# A minibinder against a quercetin dioxygenase-like cupin

The target was a quercetin dioxygenase-like cupin family protein from *Paracandidimonas soli*.

Target sequence: MKSISKLLGILGLAALVPLAQAYDSSKGDFLLQADQLQWEASAKTQRQLVHEDSAYRVKTVRLRIPPNTDLPPHGVKNGYFIATVISGTLQVGFGKTFEDGGLKTLPPGGVFSHPDSQEHYARTGAEPVVLQVTIIEGEKPEQRHAH

Starting binder sequence: MAELLAVVDEMPDPEARRQFKQAIEFAEEKLRRNPDGLSEAAEDALSAFSVISLFLDVDQSTLDTLERLATRLIRQ

Computed backbone of the complex, before any changes:
Amino acid sequence: MKSISKLLGILGLAALVPLAQAYDSSKGDFLLQADQLQWEASAKTQRQLVHEDSAYRVKTVRLRIPPNTDLPPHGVKNGYFIATVISGTLQVGFGKTFEDGGLKTLPPGGVFSHPDSQEHYARTGAEPVVLQVTIIEGEKPEQRHAH
Amino acid sequence: MAELLAVVDEMPDPEARRQFKQAIEFAEEKLRRNPDGLSEAAEDALSAFSVISLFLDVDQSTLDTLERLATRLIRQ
Repeated sequence: MKSISKLLGILGLAALVPLAQAYDSSKGDFLLQADQLQWEASAKTQRQLVHEDSAYRVKTVRLRIPPNTDLPPHGVKNGYFIATVISGTLQVGFGKTFEDGGLKTLPPGGVFSHPDSQEHYARTGAEPVVLQVTIIEGEKPEQRHAH
Repeated sequence: MAELLAVVDEMPDPEARRQFKQAIEFAEEKLRRNPDGLSEAAEDALSAFSVISLFLDVDQSTLDTLERLATRLIRQ
């Protein structure tokens, strides 16, 4: 797991900088202990790349969202995602307009997703929230005859 | 917030433009409700950019620029 420490360091230096170095999935087996993912107390959202594979077009990231944060509607383009709450309690709602009345409470272990035609919005309370998000990029819509 | 919009308007992917613009507008609505909360609104925008960019194809140089502009607003 050669890239994870570099991934953490890059994330800590610039809030919006994507990780410069991807994990080499061609090496086969993968294992990451939870204590290898450390978070700083911060007012900024932090990101750590857990795993990715370009051949399967899949990426798994952990996010730490600081307390008292509102996130507007957003979603994937041509694909899907699955998000799991690792720690803290996330409020999450579905739709393209942020509505307080649409927020549902999702404690640790909770999972959410939606189709790429939909969006979600979210809120953190007094505690930070750590999510694990797996994103899969869809294939381009194209028809092809099989022989 | 106008500087953030100018950067977002130049993004090549239409869906990324739409979602990043929505994040800026969302932060501007928060600021309109609390005019003294510029730093807090800018922090929300930064968090949104960081989260949304996971789902979309966004150039690192664009994210760096947005981060610099938003950070300047936070320090006011």

All structures and binding effects described here were predicted by computation, not measured.

## Around the target's Pro72 and Asn68

The first mutant had glutamine in place of the binder's Ala23, which grazed target Pro72, and isoleucine in place of Ser53, which hydrogen-bonded to target Arg47. Its predicted interaction was far weaker than the starting design's. Gln23 bonded to the target's Pro73 backbone, but Ile53 merely rested against Arg47, and binder Ala48 left Pro72. Crowding or the lost hydrogen bond may have been responsible.

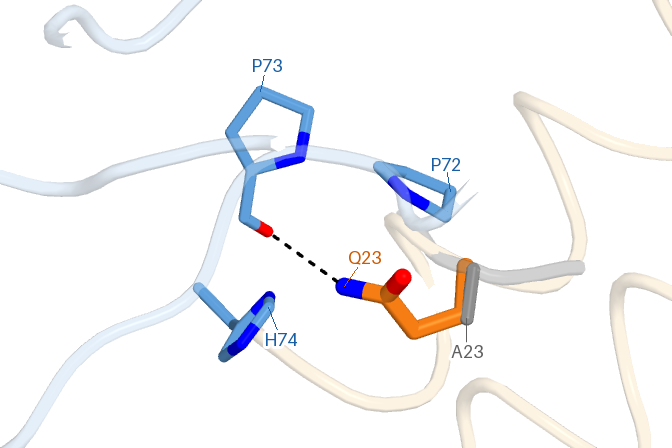
Glutamine in place of Ala23 beside target Pro72, Pro73 and His74, with the old side chain gray, the new one orange and target residues blue. In every panel, a dashed line is a polar contact in that particular model; a bond that most other predictions lack is treated as absent in the text.

Lysine in place of Glu40, which had no steady contact, was paired with serine in place of Glu43, which brushed target Ala43. The prediction was favorable, and this became the running best. Lys40 hydrogen-bonded to the target's Asn68 backbone, and binder Lys30 formed a salt bridge with target Asp70. Shedding negative charge near that aspartate plausibly helped.

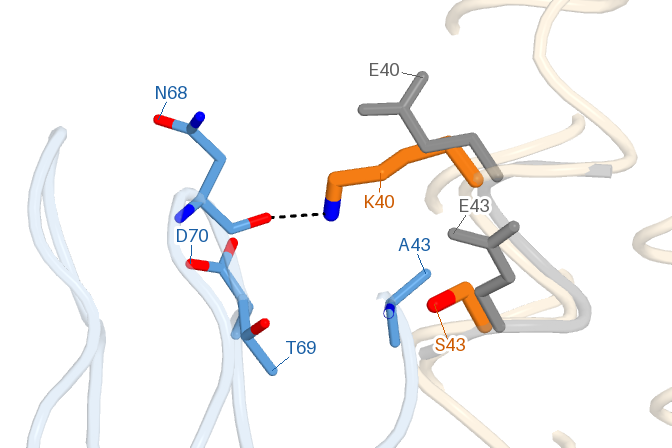
Lysine in place of Glu40 and serine in place of Glu43, with target Ala43, Asn68, Thr69 and Asp70.

## The periphery and the target's Lys77

With glycines in place of Glu10 and Asp36, neither in steady contact, predicted affinity held level, and the running best stayed. The glycines made no contacts either, suggesting that these positions mattered little for recognition.

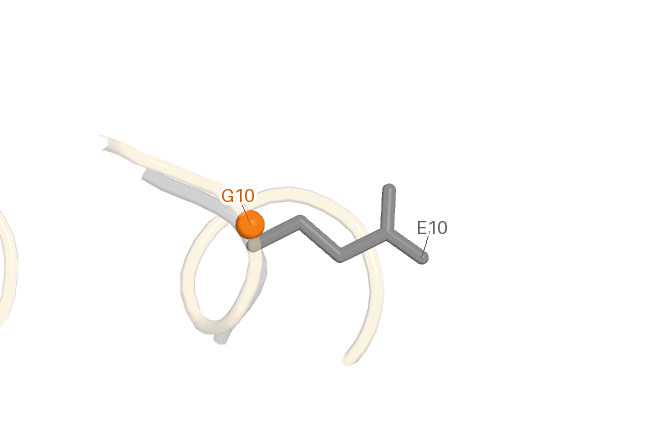
Glycine in place of Glu10, with no target residue close enough to be drawn.

The next mutant had glutamate in place of Asp13, which bridged to target Lys77, and threonine in place of Ser47, which hydrogen-bonded to target Thr45. It matched the running best in modelled strength and was not kept. Glu13 preserved the salt bridge, while Thr47 lost the hydrogen bond, which was apparently dispensable.

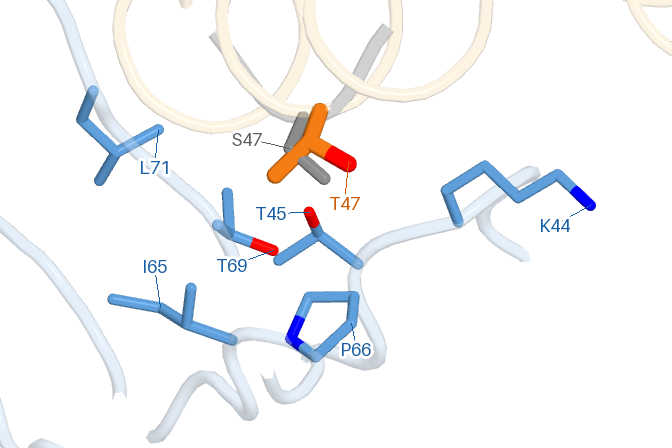
Threonine in place of Ser47, among target Lys44, Thr45, Ile65, Pro66, Thr69 and Leu71.

## The target's Pro72–Gly75 loop and its neighbors

Binder Gln19 lay against target His74 and bonded to the Gly75 backbone, while binder Leu56 leaned on target Lys77. Glutamate in place of Gln19 with glycine in place of Leu56 was predicted to be unfavorable. Glu19 kept the backbone bond and took over Asp13's bridge to Lys77, but sat near target Glu119, and Gly56 lost contact. Charge repulsion and poorer packing were both possible causes.

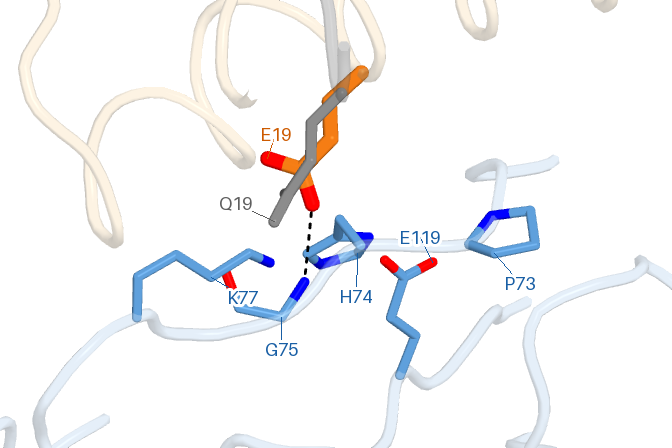
Glutamate in place of Gln19, near target His74, Gly75, Lys77 and Glu119.

With serine in place of the same Gln19, and glutamine in place of Glu67, which bridged to target Lys44, computed affinity fell. Ser19 bonded to the target's Pro73 backbone instead, binder Gln22 lost its hydrogen bonds, and the Lys44 bridge vanished. Serine was probably too short to do glutamine's job.

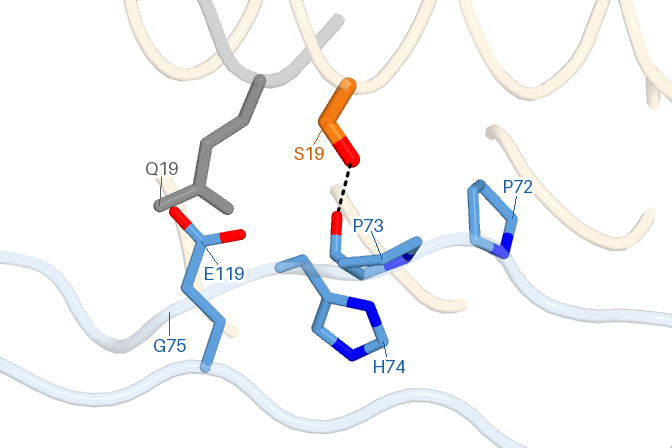
Serine in place of Gln19, near target Pro73, His74, Gly75 and Glu119.

Another mutant combined proline in place of Ala48, which nestled against target Pro72, with tyrosine in place of the Lys44-bridging Glu67. It lost much predicted strength against the running best. Pro48 also reached target Leu71, and Tyr67 lay on Lys44 without a salt bridge. Proline, lacking a backbone NH, may have distorted the third helix.

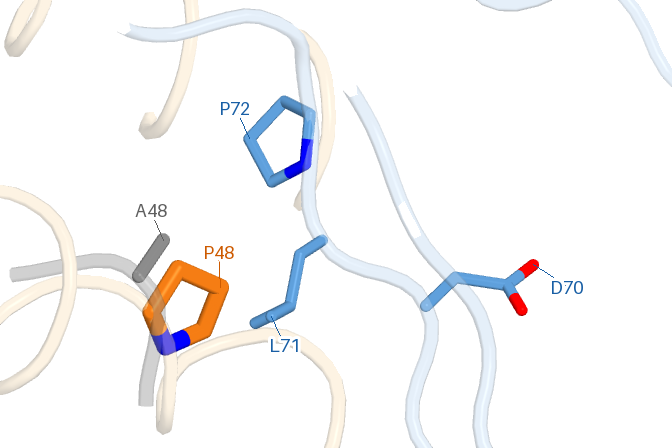
Proline in place of Ala48, beside target Asp70, Leu71 and Pro72.

Lysine in place of Arg18, which bridged to target Glu119, came with aspartate in place of Gln19, the partner of target His74 and Gly75. The computed verdict was unfavorable. Lys18 kept the bridge, but Asp19 lost both contacts and sat near Glu119. All the Gln19 replacements had given up His74, suggesting that this contact mattered.

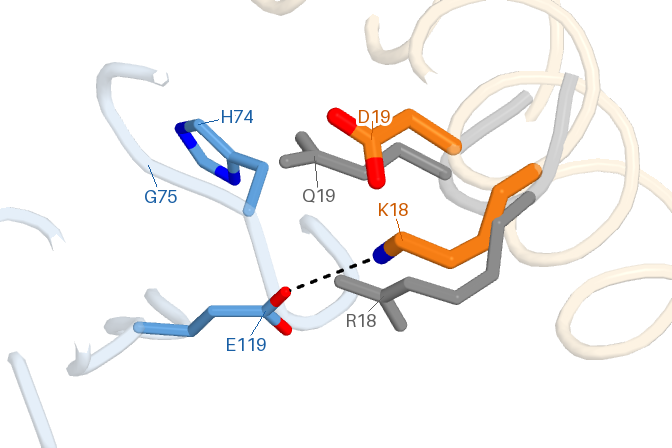
Lysine in place of Arg18 and aspartate in place of Gln19, with target His74, Gly75 and Glu119.

Binder Gln22 hydrogen-bonded to the target's Pro73 backbone and Glu119. With tryptophan in place of Gln22 and isoleucine in place of Ala48, on target Pro72, predicted affinity fell steeply. Trp22 only skimmed target Pro73 and Lys96, while Ile48 pressed on target Leu71 and Pro72. The added bulk probably fitted poorly.

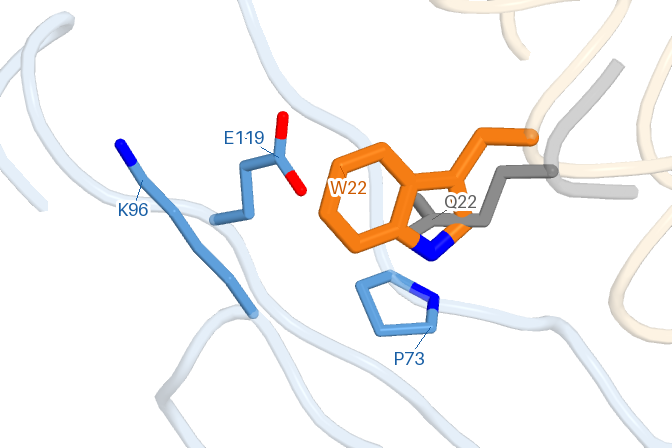
Tryptophan in place of Gln22, near target Pro73, Lys96 and Glu119.

A mutant with asparagine in place of that Gln22 and arginine in place of Lys40, the partner of target Asn68, kept the modelled strength of the running best without displacing it. Asn22 made no hydrogen bonds and Arg40 no steady contact. These bonds therefore seemed expendable, which cast suspicion on bulk in the preceding mutant.

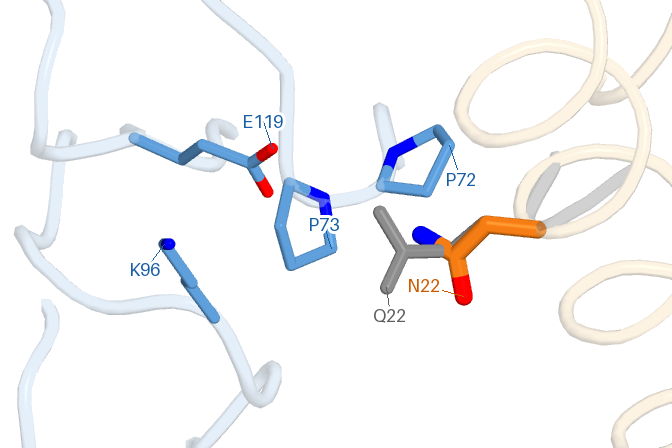
Asparagine in place of Gln22, near target Pro72, Pro73, Lys96 and Glu119.

## The pocket by the target's Phe81 and its rim

Valine in place of Ala23, which grazed target Pro72, accompanied tyrosine in place of Phe55, which lay among target His74, Gly75, Val76, Phe81, Val133 and Ile135. The prediction was favorable, making this the running best. Val23 packed against Pro72, and Tyr55 exchanged Ile135 for target His120. A snugger nonpolar fit at Pro72, or a hydroxyl suited to the histidine-lined pocket, could explain the gain.

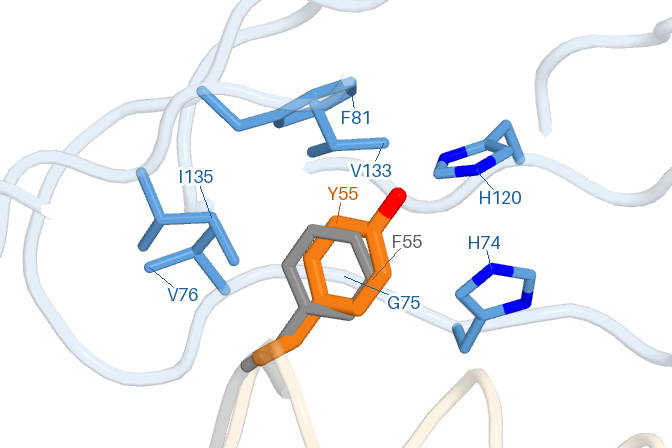
Tyrosine in place of Phe55, among target His74, Gly75, Val76, Phe81, His120, Val133 and Ile135.

Binder Asp44 touched target Thr69, close to the like-charged Asp70. With glutamate in place of Asp44 and methionine in place of Leu56, on target Lys77, expected affinity held steady, and neither was retained. Glu44 bonded to the Asp70 backbone but remained acidic, while Met56 only brushed the target. Gains and losses may have cancelled.

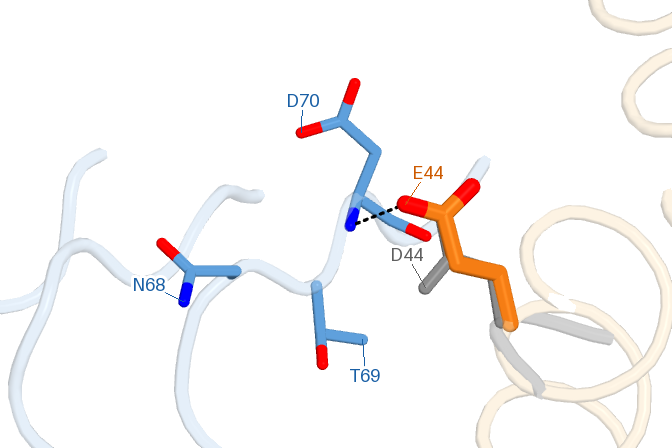
Glutamate in place of Asp44, beside target Asn68, Thr69 and Asp70.

The next mutant had serine in place of Lys30, which bridged to target Asp70 but lay near target Arg123, valine in place of Leu56, on target Lys77, and alanine in place of Arg75, which had no steady contact. It gained predicted strength and became the running best. Ser30 and Ala75 made no steady contact, Val56 made little, and binder Lys40 took over the Asp70 bridge. Relief of repulsion from Arg123 may have helped, though no substitution was tested alone.

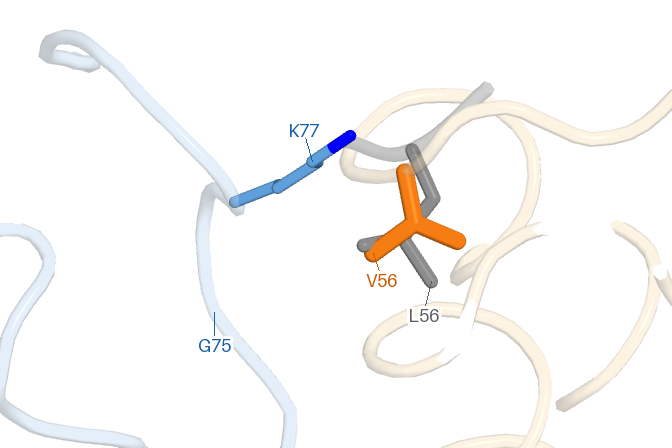
Valine in place of Leu56, near target Gly75 and Lys77.

Alanine in place of Ser47, which bonded to target Thr45, was combined with phenylalanine in place of Tyr55, in the pocket. The modelled effect was unfavorable. Ala47 lost the bond, while Phe55 kept tyrosine's contacts. Since Thr47 had lost the same bond harmlessly, the tyrosine hydroxyl may have mattered, although the contacts did not show how.

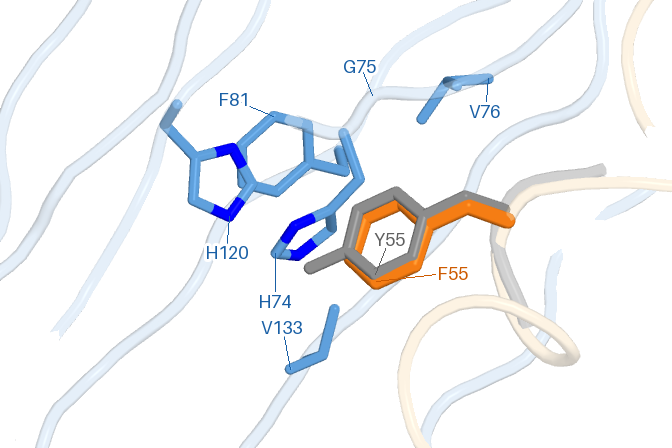
Phenylalanine in place of Tyr55, among target His74, Gly75, Val76, Phe81, His120 and Val133.

## Along the binder's third helix

Binder Ser50 touched target Thr45 and hydrogen-bonded to target Arg47, while binder Asp57 bridged to target Lys77. With threonine in place of Ser50 and alanine in place of Asp57, predicted affinity was unchanged, and the running best stood. Thr50 kept only Thr45, and both Asp13 and position 57 lost Lys77. These polar links seemingly contributed little.

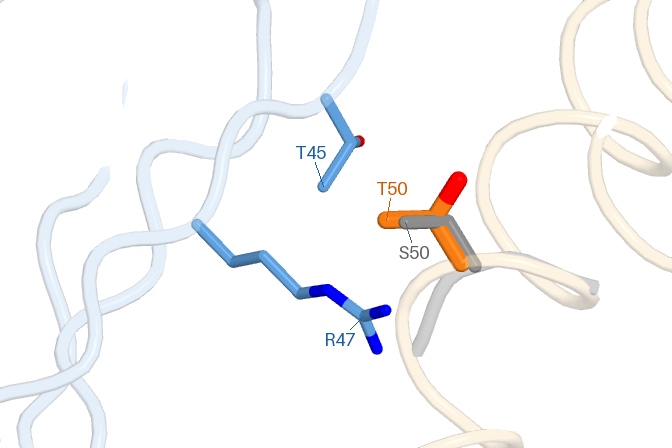
Threonine in place of Ser50, beside target Thr45 and Arg47.

A further mutant had arginine in place of Asp44, which touched target Thr69 and bonded to the Asp70 backbone, and phenylalanine in place of Ala48, on target Pro72. Its computed interaction was far weaker than the running best's. Arg44 merely grazed target Asn68 and formed no bridge to Asp70. Phe48 met target Leu71, Pro72 and His74, probably wedging the surfaces apart.

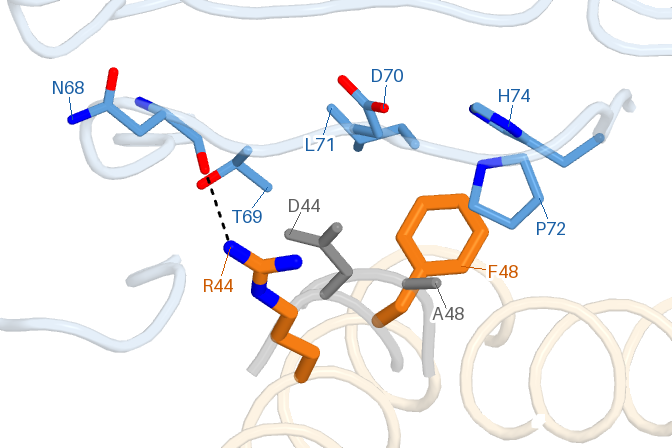
Arginine in place of Asp44 and phenylalanine in place of Ala48, along target Asn68 to Pro72 and His74.

Isoleucine in place of the same Ala48 was paired with valine in place of Ser50, the partner of target Thr45 and Arg47. The prediction was strongly unfavorable. Ile48 touched target Leu71, Pro72 and His74, and Val50 lost the Arg47 hydrogen bonds. Thr50 had lost them without penalty, so crowding at position 48 was the likelier cause.

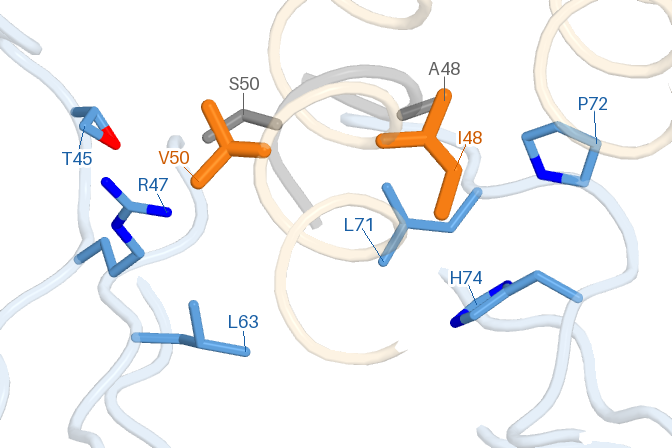
Isoleucine in place of Ala48 and valine in place of Ser50, with target Thr45, Arg47, Leu71, Pro72 and His74.

## What the target asked of a binder

The best design carried Val23, Ser30, Lys40, Ser43, Tyr55, Val56 and Ala75. It was predicted to bind far better than the start, through a confidently modelled interface.

Final binder sequence: MAELLAVVDEMPDPEARRQFKQVIEFAEESLRRNPDGLSKAASDALSAFSVISLYVDVDQSTLDTLERLATRLIAQ

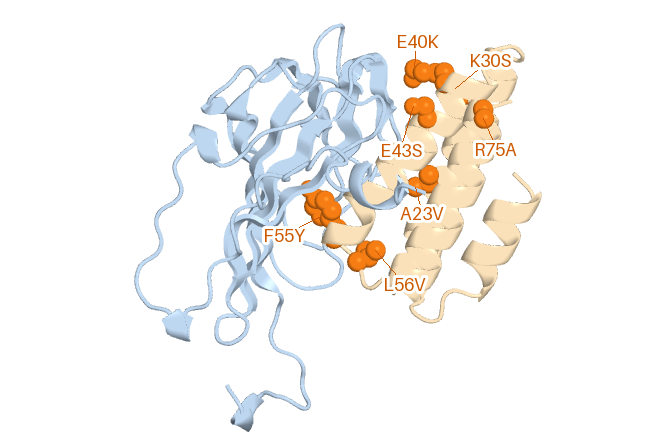
The final complex, with the target pale blue, the binder pale orange and side chains that differ from the start as orange spheres.

The predictions favored an aromatic anchor at binder position 55, preferably tyrosine, in the pocket by target His74, Phe81 and His120. Binder Phe26, Val51, Ile52 and Leu54 supplied further nonpolar packing, though they were never varied. Against target Pro72, the preference was for alanine at 48 and a compact nonpolar residue such as valine at 23. Neutral glutamine suited position 19, and non-acidic residues at 40 and 43 accompanied a predicted gain.

The predictions argued against proline or anything bulkier than alanine at 48, against acidic or short residues at 19, and possibly against losing Glu67's bridge to target Lys44. The polar contacts of binder positions 22, 47, 50 and 57 appeared more forgiving. Because substitutions always came in groups, these preferences remained inferences.